# Nanobody mutations against an SseB domain protein

The target is the SseB protein N-terminal domain-containing protein from an unclassified Leucobacter.

Target sequence: MSDHDIMERLIGEAKAGRLELPELAAEFLGLSVALPSSTDPSEAGVTPVFVDIEGVPFMVVAASTEALRKTAALAGFAVTKRAGDIVSGIAPGLGLLVHTVHDTISFAPEILDDLRAGTSA

Starting nanobody, numbered sequentially along the chain: EVQLVESGGGLVEAGGSLRLSCVASGLVSNILGMAWFRQVPGQEREFVSHINIYLGSTYYADSVKGRFTISRDNAKNAMYLQMNELKPDDTAVYYCAASWILTDDPTSPENYQFWGQGTQVTVSS

Predicted complex (target, then binder):
Amino acid sequence: MSDHDIMERLIGEAKAGRLELPELAAEFLGLSVALPSSTDPSEAGVTPVFVDIEGVPFMVVAASTEALRKTAALAGFAVTKRAGDIVSGIAPGLGLLVHTVHDTISFAPEILDDLRAGTSA
Amino acid sequence: EVQLVESGGGLVEAGGSLRLSCVASGLVSNILGMAWFRQVPGQEREFVSHINIYLGSTYYADSVKGRFTISRDNAKNAMYLQMNELKPDDTAVYYCAASWILTDDPTSPENYQFWGQGTQVTVSS
Repeated sequence: MSDHDIMERLIGEAKAGRLELPELAAEFLGLSVALPSSTDPSEAGVTPVFVDIEGVPFMVVAASTEALRKTAALAGFAVTKRAGDIVSGIAPGLGLLVHTVHDTISFAPEILDDLRAGTSA
Repeated sequence: EVQLVESGGGLVEAGGSLRLSCVASGLVSNILGMAWFRQVPGQEREFVSHINIYLGSTYYADSVKGRFTISRDNAKNAMYLQMNELKPDDTAVYYCAASWILTDDPTSPENYQFWGQGTQVTVSS
């Protein structure tokens, strides 16, 4: 089962009320995602794409490269990264916005803080 | 959890205007979309309007286009529905809804995880 299929299943469980947001966030850490970049990663490294949600910047990721095409994110490049590595490396105060082919969810900075605290290495 | 509280309903003459408010509290930072639905007793909830919280894009049911405007006040975690040119057919209980999951189709009630208690709008002729 692909990571995109796993993410779609998790969202389906959440829609049905069988999975709460913190539980979904914890499962998400084990998945790989496409991270869009406005710069060529082979030339200038990764420059993540952000959207502002009510004054808070959210880094954009997608469960597959197909899901990036369905978003308003403006990037010419993408790299695959483990979601757990992104969450570990993201600065406090930033959120994550996650696209699948049909759905979009977000993890607010508070949720990411809790995930990092629970998974500190 | 997110709690939604509607206000602003009431009785108004046909052709009049009302402004509904919905204030969200609790774990609101994950909300990506908000919507208004309405319901007449004995009928299913009918979609009225949707707003995407981060893109600001809006979507309206055909029956209200040009008469209703959905908007949001970021600082107050509040959503509004300005209802102009009201008709007796607009009489219903209006519900605020919110979602931390955005879908391609905002018109289905099952895509919203949080609901207010509703506010009555009655339009007299």

All structures and outcomes here come from comparing computed models, not from measurements.

## CDR3 and the neighbouring loops

Incorporating methionine in place of Leu102 and aspartate in place of Asn111, both in the binder's CDR3, is predicted to reduce affinity. Met102 keeps the backbone hydrogen bond to target Thr104 but loses leucine's packing there, and binder Asp104 loosens its hold on target His102. Asp111 gains a salt bridge to target Lys15 and binder Leu27 reaches target Ile111, apparently too little to compensate.

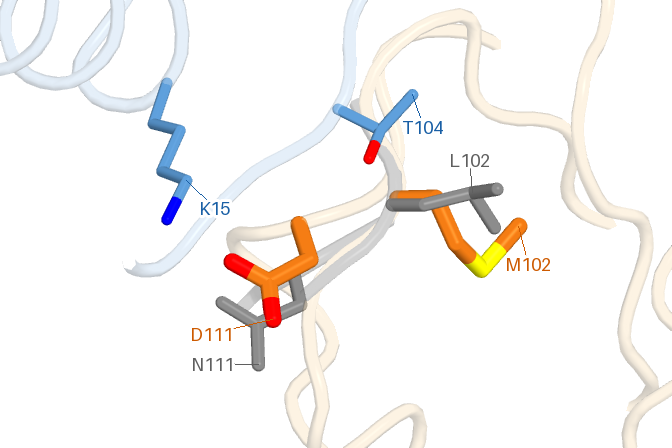
Methionine in place of Leu102 and aspartate in place of Asn111 near target Lys15 and Thr104, with old side chains gray, new ones orange and target residues blue. Each close-up shows one of several predicted models, with close polar atoms joined by dashes; the text goes by what most predictions agree on, which may be fewer bonds.

The variant with methionine in place of Leu27 (CDR1) and tryptophan in place of Tyr54 (CDR2) shows reduced predicted binding. Position 27 has no stable contact either way. Tyrosine lies against target Ile53 and Leu97, and the larger ring adds target Val51 and His99, but binder Ile101 loses target Ile105. Extra bulk in one loop may unseat another.

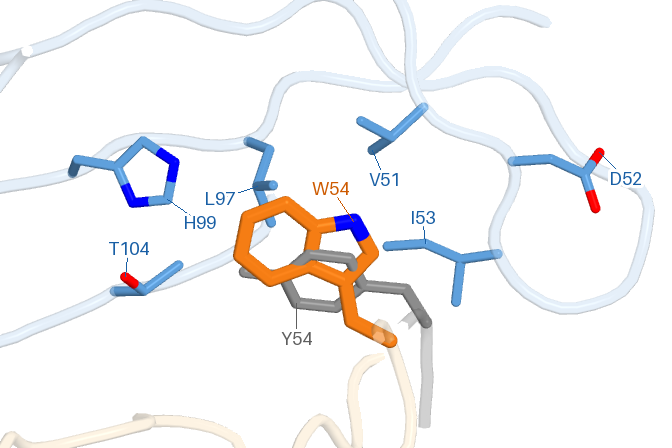
Tryptophan in place of Tyr54, beside target Val51, Ile53, Leu97 and His99.

Lysine in place of Asn30 (CDR1) and isoleucine in place of Tyr54: modelled binding deteriorates sharply versus the baseline. The binder can no longer be placed reliably. Asn30 ordinarily hydrogen-bonds to target Ser106 and rests against target Leu21 and Ala108. A long, charged lysine may fit poorly there, and isoleucine lacks tyrosine's flat surface, so either could be responsible.

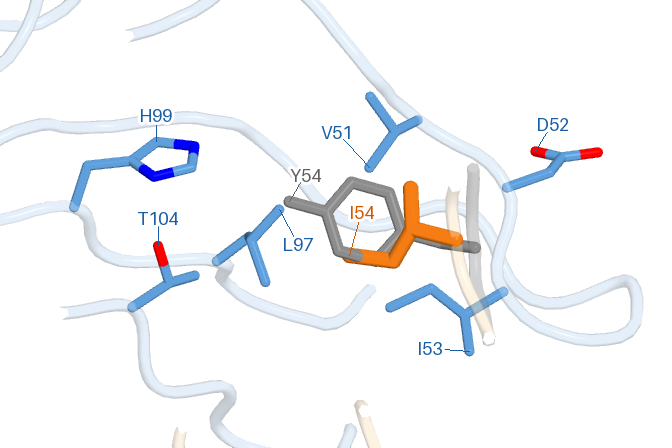
Isoleucine in place of Tyr54, near target Ile53 and Leu97.

Against the target, arginine in place of Gly56 (CDR2) with phenylalanine in place of Trp100 (CDR3) makes for a better predicted binder. Neither residue at 56 makes a lasting contact. Phenylalanine retains tryptophan's packing against target Ala14, Leu21 and Ile105 and gives up target Leu24. The smaller ring may settle more easily on this nonpolar patch, though the contacts offer no clear explanation. Both mutations enter the baseline.

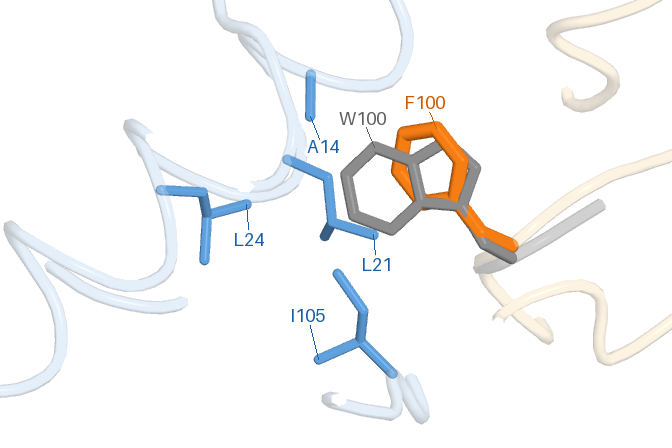
Phenylalanine in place of Trp100, with target Ala14, Leu21, Leu24 and Ile105.

## CDR1 and the target's strands

Incorporating arginine in place of Leu32 (CDR1) and glycine in place of Leu102 is expected to reduce affinity greatly. No dependable complex emerges. In the baseline, Leu32 covers target Leu97, Thr104, Ile105 and Ser106, while Leu102 pairs with the backbone of target Thr104. Arginine would bring charge onto a largely nonpolar surface, and glycine would remove packing and could slacken that pairing.

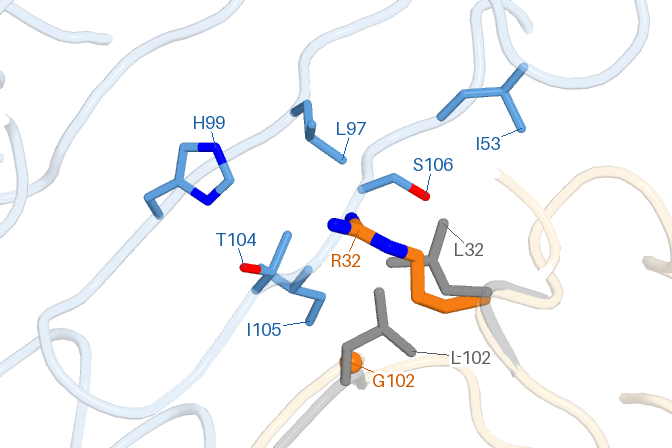
Arginine in place of Leu32 and glycine in place of Leu102, overlaid on the earlier pose near target Leu97, Thr104 and Ile105.

The variant with lysine in place of Ser29, methionine in place of Leu32 and leucine in place of Asp104 shows much weaker computed binding. Its position on the target is uncertain. Baseline Ser29 only grazes target Ala108 and Glu110, and Asp104 now just brushes target His102. Leu32 has the most packing to lose, which makes flexible methionine a suspect, though its effect is not isolated.

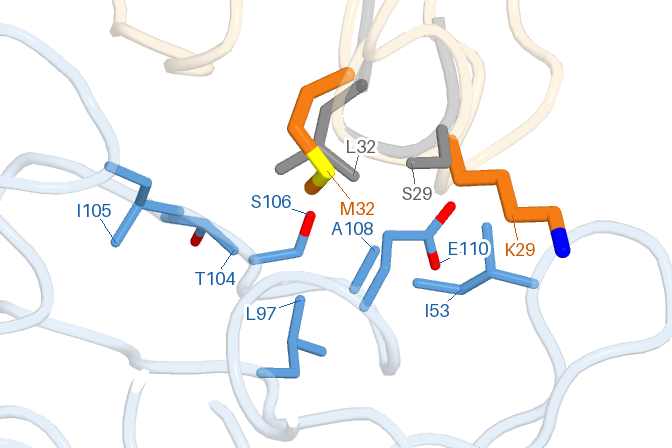
Methionine in place of Leu32 and lysine in place of Ser29, with target Leu97, Ser106, Ala108 and Glu110.

Valine in place of Leu32 and asparagine in place of Thr103 (CDR3): predicted binding falls far below the baseline. The model finds no convincing arrangement. Thr103 has only glancing contact with target Lys15, His102 and Asp103. Valine is hydrophobic like leucine, but it is shorter and may fail to reach across the target's strands.

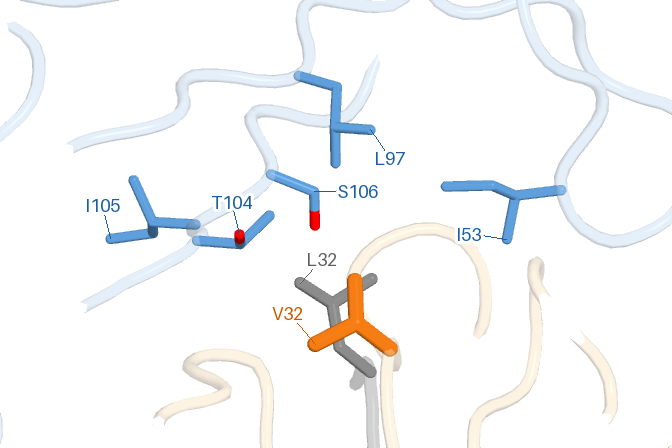
Valine in place of Leu32, facing target Leu97, Thr104, Ile105 and Ser106.

Against the target, proline in place of Ser29, methionine in place of Tyr54 and methionine in place of Gln113 (CDR3) make for an essentially unchanged binder in prediction. Pro29 stays peripheral, and Met54 holds target Ile53 and Leu97 but loses target Val51. Met113 settles against target Ala14, and binder Asn30 and Asn111 gain hydrogen bonds to target Ser106 and Lys15, respectively. Binder Phe100 slips off target Ala14 and Ile105. Gains and losses seem to cancel, and the baseline stays.

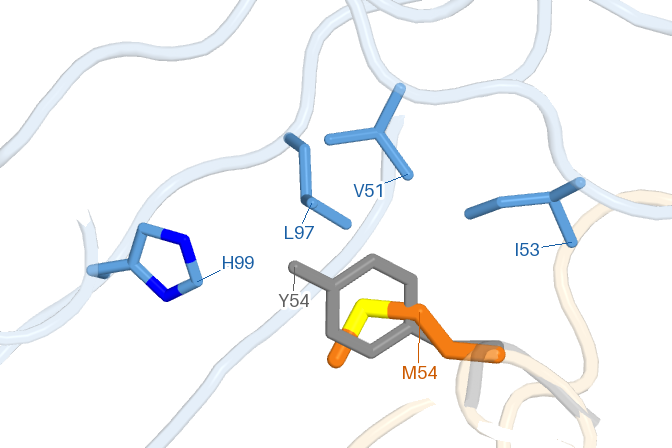
Methionine in place of Tyr54, beside target Val51, Ile53 and Leu97.

Incorporating phenylalanine in place of Leu32, alanine in place of Tyr54 and leucine in place of Asp104 is predicted to cut affinity severely. With no trustworthy complex, only the old contacts offer clues. Phenylalanine may crowd the strand surface that leucine fits, while alanine is probably too small to cover target Val51, Ile53 and Leu97 as tyrosine does.

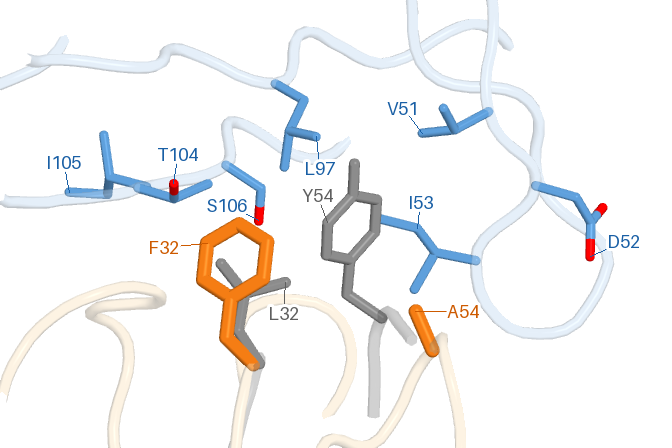
Phenylalanine in place of Leu32 and alanine in place of Tyr54, superimposed on the earlier pose by target Val51, Ile53, Leu97 and Thr104.

The variant with isoleucine in place of Leu32, arginine in place of Tyr54 and arginine in place of Thr103 shows greatly reduced modelled binding. Its docking is unresolved. Isoleucine matches leucine in size but branches nearer the backbone, which could spoil the fit. Arg54 would set a charge against hydrophobic target side chains, and Arg103 adds bulk where contact is only light.

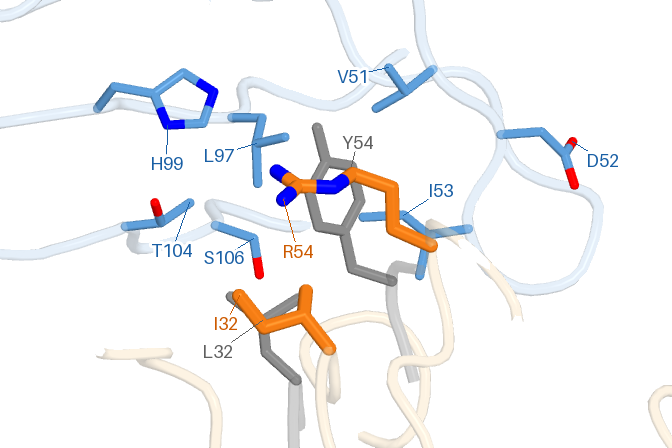
Arginine in place of Tyr54 and isoleucine in place of Leu32, near target Ile53, Leu97 and Thr104.

## CDR3 and the target's helices

Lysine in place of Ser29, proline in place of Gly33 (CDR1) and arginine in place of Gln113: predicted binding improves over the baseline. Where glutamine skims target Ala14 and Lys15, arginine lies against target Gly17 and forms a salt bridge with target Glu20. Lys29 touches the target only lightly, and Pro33 has no steady contact, though it may stiffen the loop beside Leu32.

Elsewhere, binder Tyr54 gains target His99 and binder Ile101 gains target Ala14, while binder Phe100 loses target Ala14 and Ile105. The new charge pair is a plausible contributor, but the mutations are not tested separately. All three carry forward into the baseline.

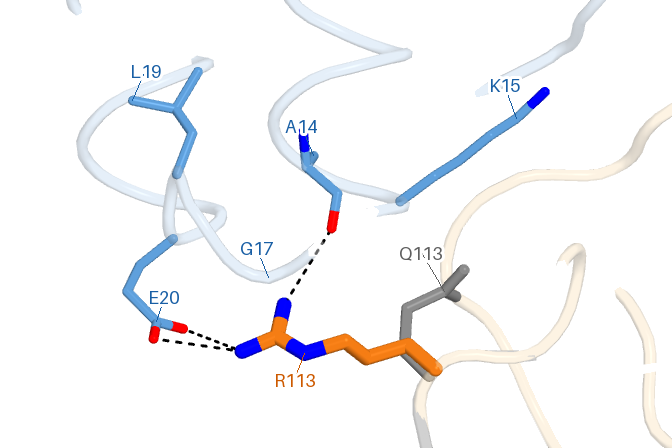
Arginine in place of Gln113, with target Ala14, Lys15, Gly17 and Glu20.

Against the target, valine in place of Phe100 with tyrosine in place of Asn111 makes for a far worse predicted binder. No reliable binding mode appears. Valine may be too short to reach target Leu21, the ring's remaining partner, and tyrosine may be too bulky where Asn111 just meets target Lys15.

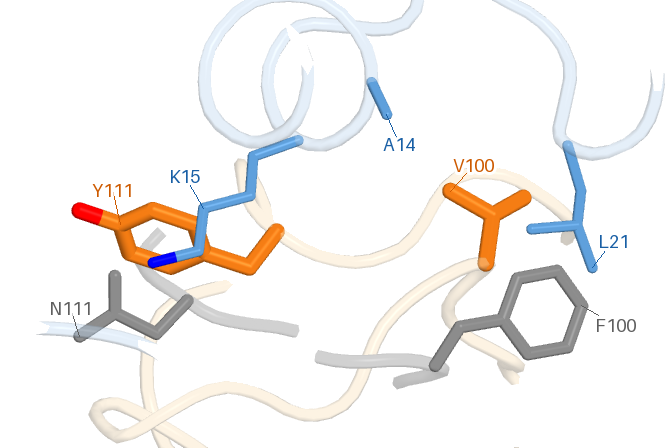
Valine in place of Phe100 and tyrosine in place of Asn111, near target Ala14, Lys15 and Leu21.

Incorporating arginine in place of Lys29 and proline in place of Ile101 is expected to lower affinity steeply. The model cannot settle on a complex. The first mutation preserves charge at the interface's rim. The second removes a CDR3 side chain nestled among target Ile11, Ala14, Lys15, Asp103 and Ile105. Proline also constrains the backbone next to binder Leu102 and its strand pairing, so it seems the likelier cause.

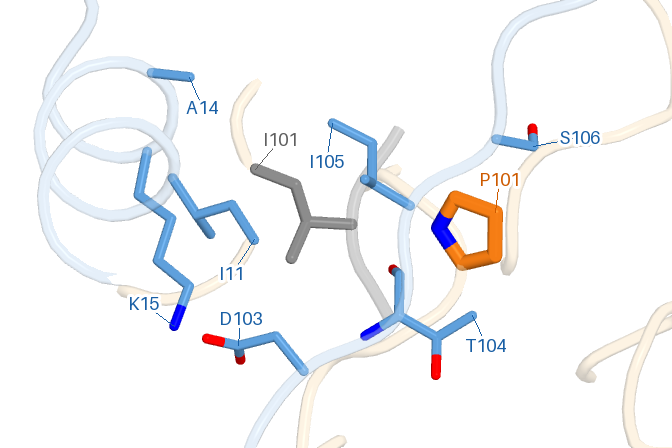
Proline in place of Ile101, laid onto the earlier pose among target Ile11, Ala14, Lys15, Asp103 and Ile105.

## CDR1 and CDR2 across the strand surface

The variant with serine in place of Asn30, valine in place of binder Ile53 (CDR2) and lysine in place of Phe100 shows far weaker predicted binding. It lacks a credible docked position. In the baseline, Asn30 hydrogen-bonds to the backbone of target Ala108, Ile53 leans on target Glu54, and both Asn30 and Phe100 contact target Leu21. Serine and valine may fall short of their partners, while lysine would put a charge beside that leucine.

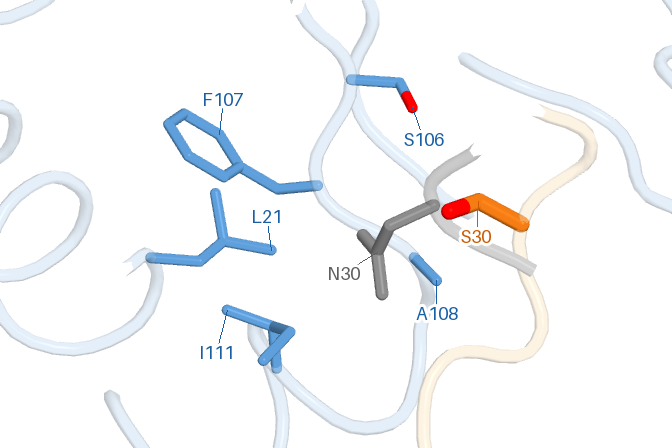
Serine in place of Asn30, overlaid on the earlier pose near target Leu21, Ser106 and Ala108.

Serine in place of Lys29, phenylalanine in place of Tyr54 and serine in place of Thr103: computed binding deteriorates greatly versus the baseline. Phe54, lacking the hydroxyl, keeps target Val51, Ile53 and Leu97 but loses target His99. Ser29 grazes only target Ala108. Yet Ser103 gains a hydrogen bond to target Asp103, and binder Asp104 and Asn111 gain others to target His102 and Lys15, respectively. These contacts do not explain so large a drop.

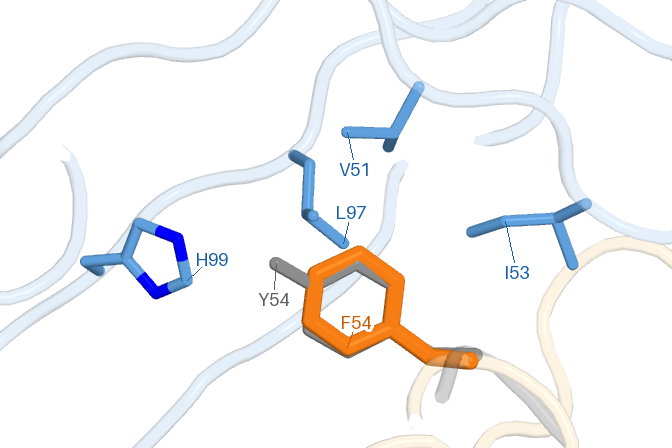
Phenylalanine in place of Tyr54, beside target Val51, Ile53, Leu97 and His99.

Against the target, tyrosine in place of Asn30, glutamine in place of Leu32 and lysine in place of Tyr54 make for a much poorer predicted binder. Its placement is again in doubt. Tyrosine probably cannot reproduce asparagine's compact hydrogen bond to target Ala108, and the other mutations put polar or charged groups where leucine and an aromatic ring cover the target's strands.

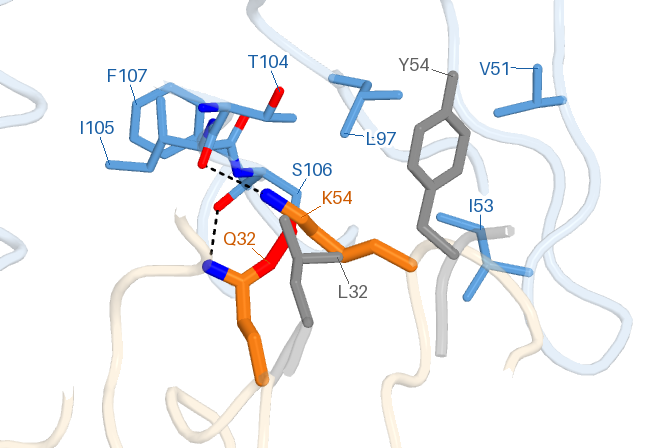
Lysine in place of Tyr54 and glutamine in place of Leu32, with target Val51, Ile53, Leu97 and Ile105.

## The whole interface

The best design carries lysine in place of Ser29, proline in place of Gly33, arginine in place of Gly56, phenylalanine in place of Trp100 and arginine in place of Gln113. It is predicted to bind far better than the starting nanobody, with a confidently modelled interface.

Final sequence: EVQLVESGGGLVEAGGSLRLSCVASGLVKNILPMAWFRQVPGQEREFVSHINIYLRSTYYADSVKGRFTISRDNAKNAMYLQMNELKPDDTAVYYCAASFILTDDPTSPENYRFWGQGTQVTVSS

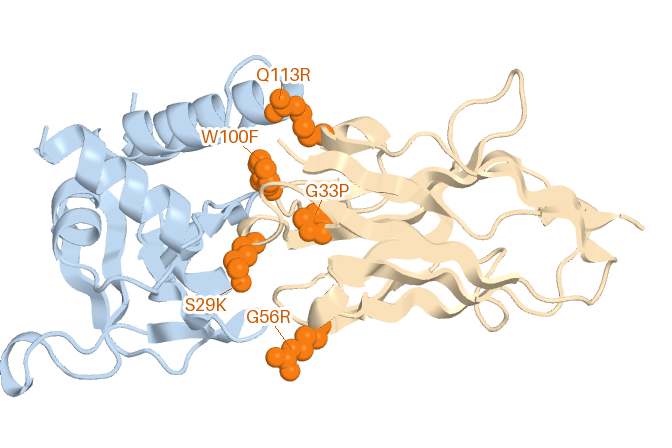
The final complex, with the target pale blue, the binder pale orange and side chains that differ from the start as orange spheres.

The predictions favor closely fitted hydrophobic coverage of the target's strands: binder Leu32 over target Thr104 to Ser106, and binder Tyr54 over target Val51, Ile53, Leu97 and His99. Methionine at 54 is tolerated in one combination. In CDR3, they favor an aromatic Phe100 against target Leu21, an aliphatic Ile101 between helix and strand, and Leu102 paired with the backbone of target Thr104. Polar contacts surround this core, with binder Asn30 bonding to the target's backbone and binder Arg113 and framework Arg72 pairing with target Glu20 and Glu54, respectively.

The predictions disfavor variants that replace binder Leu32, even conservatively, or Asn30 or Leu102, as well as those with proline at 101 or a small or charged residue at 54 or 100. Added contacts alone do not assure a predicted gain. Because every variant combines mutations, these preferences for individual positions remain inferences.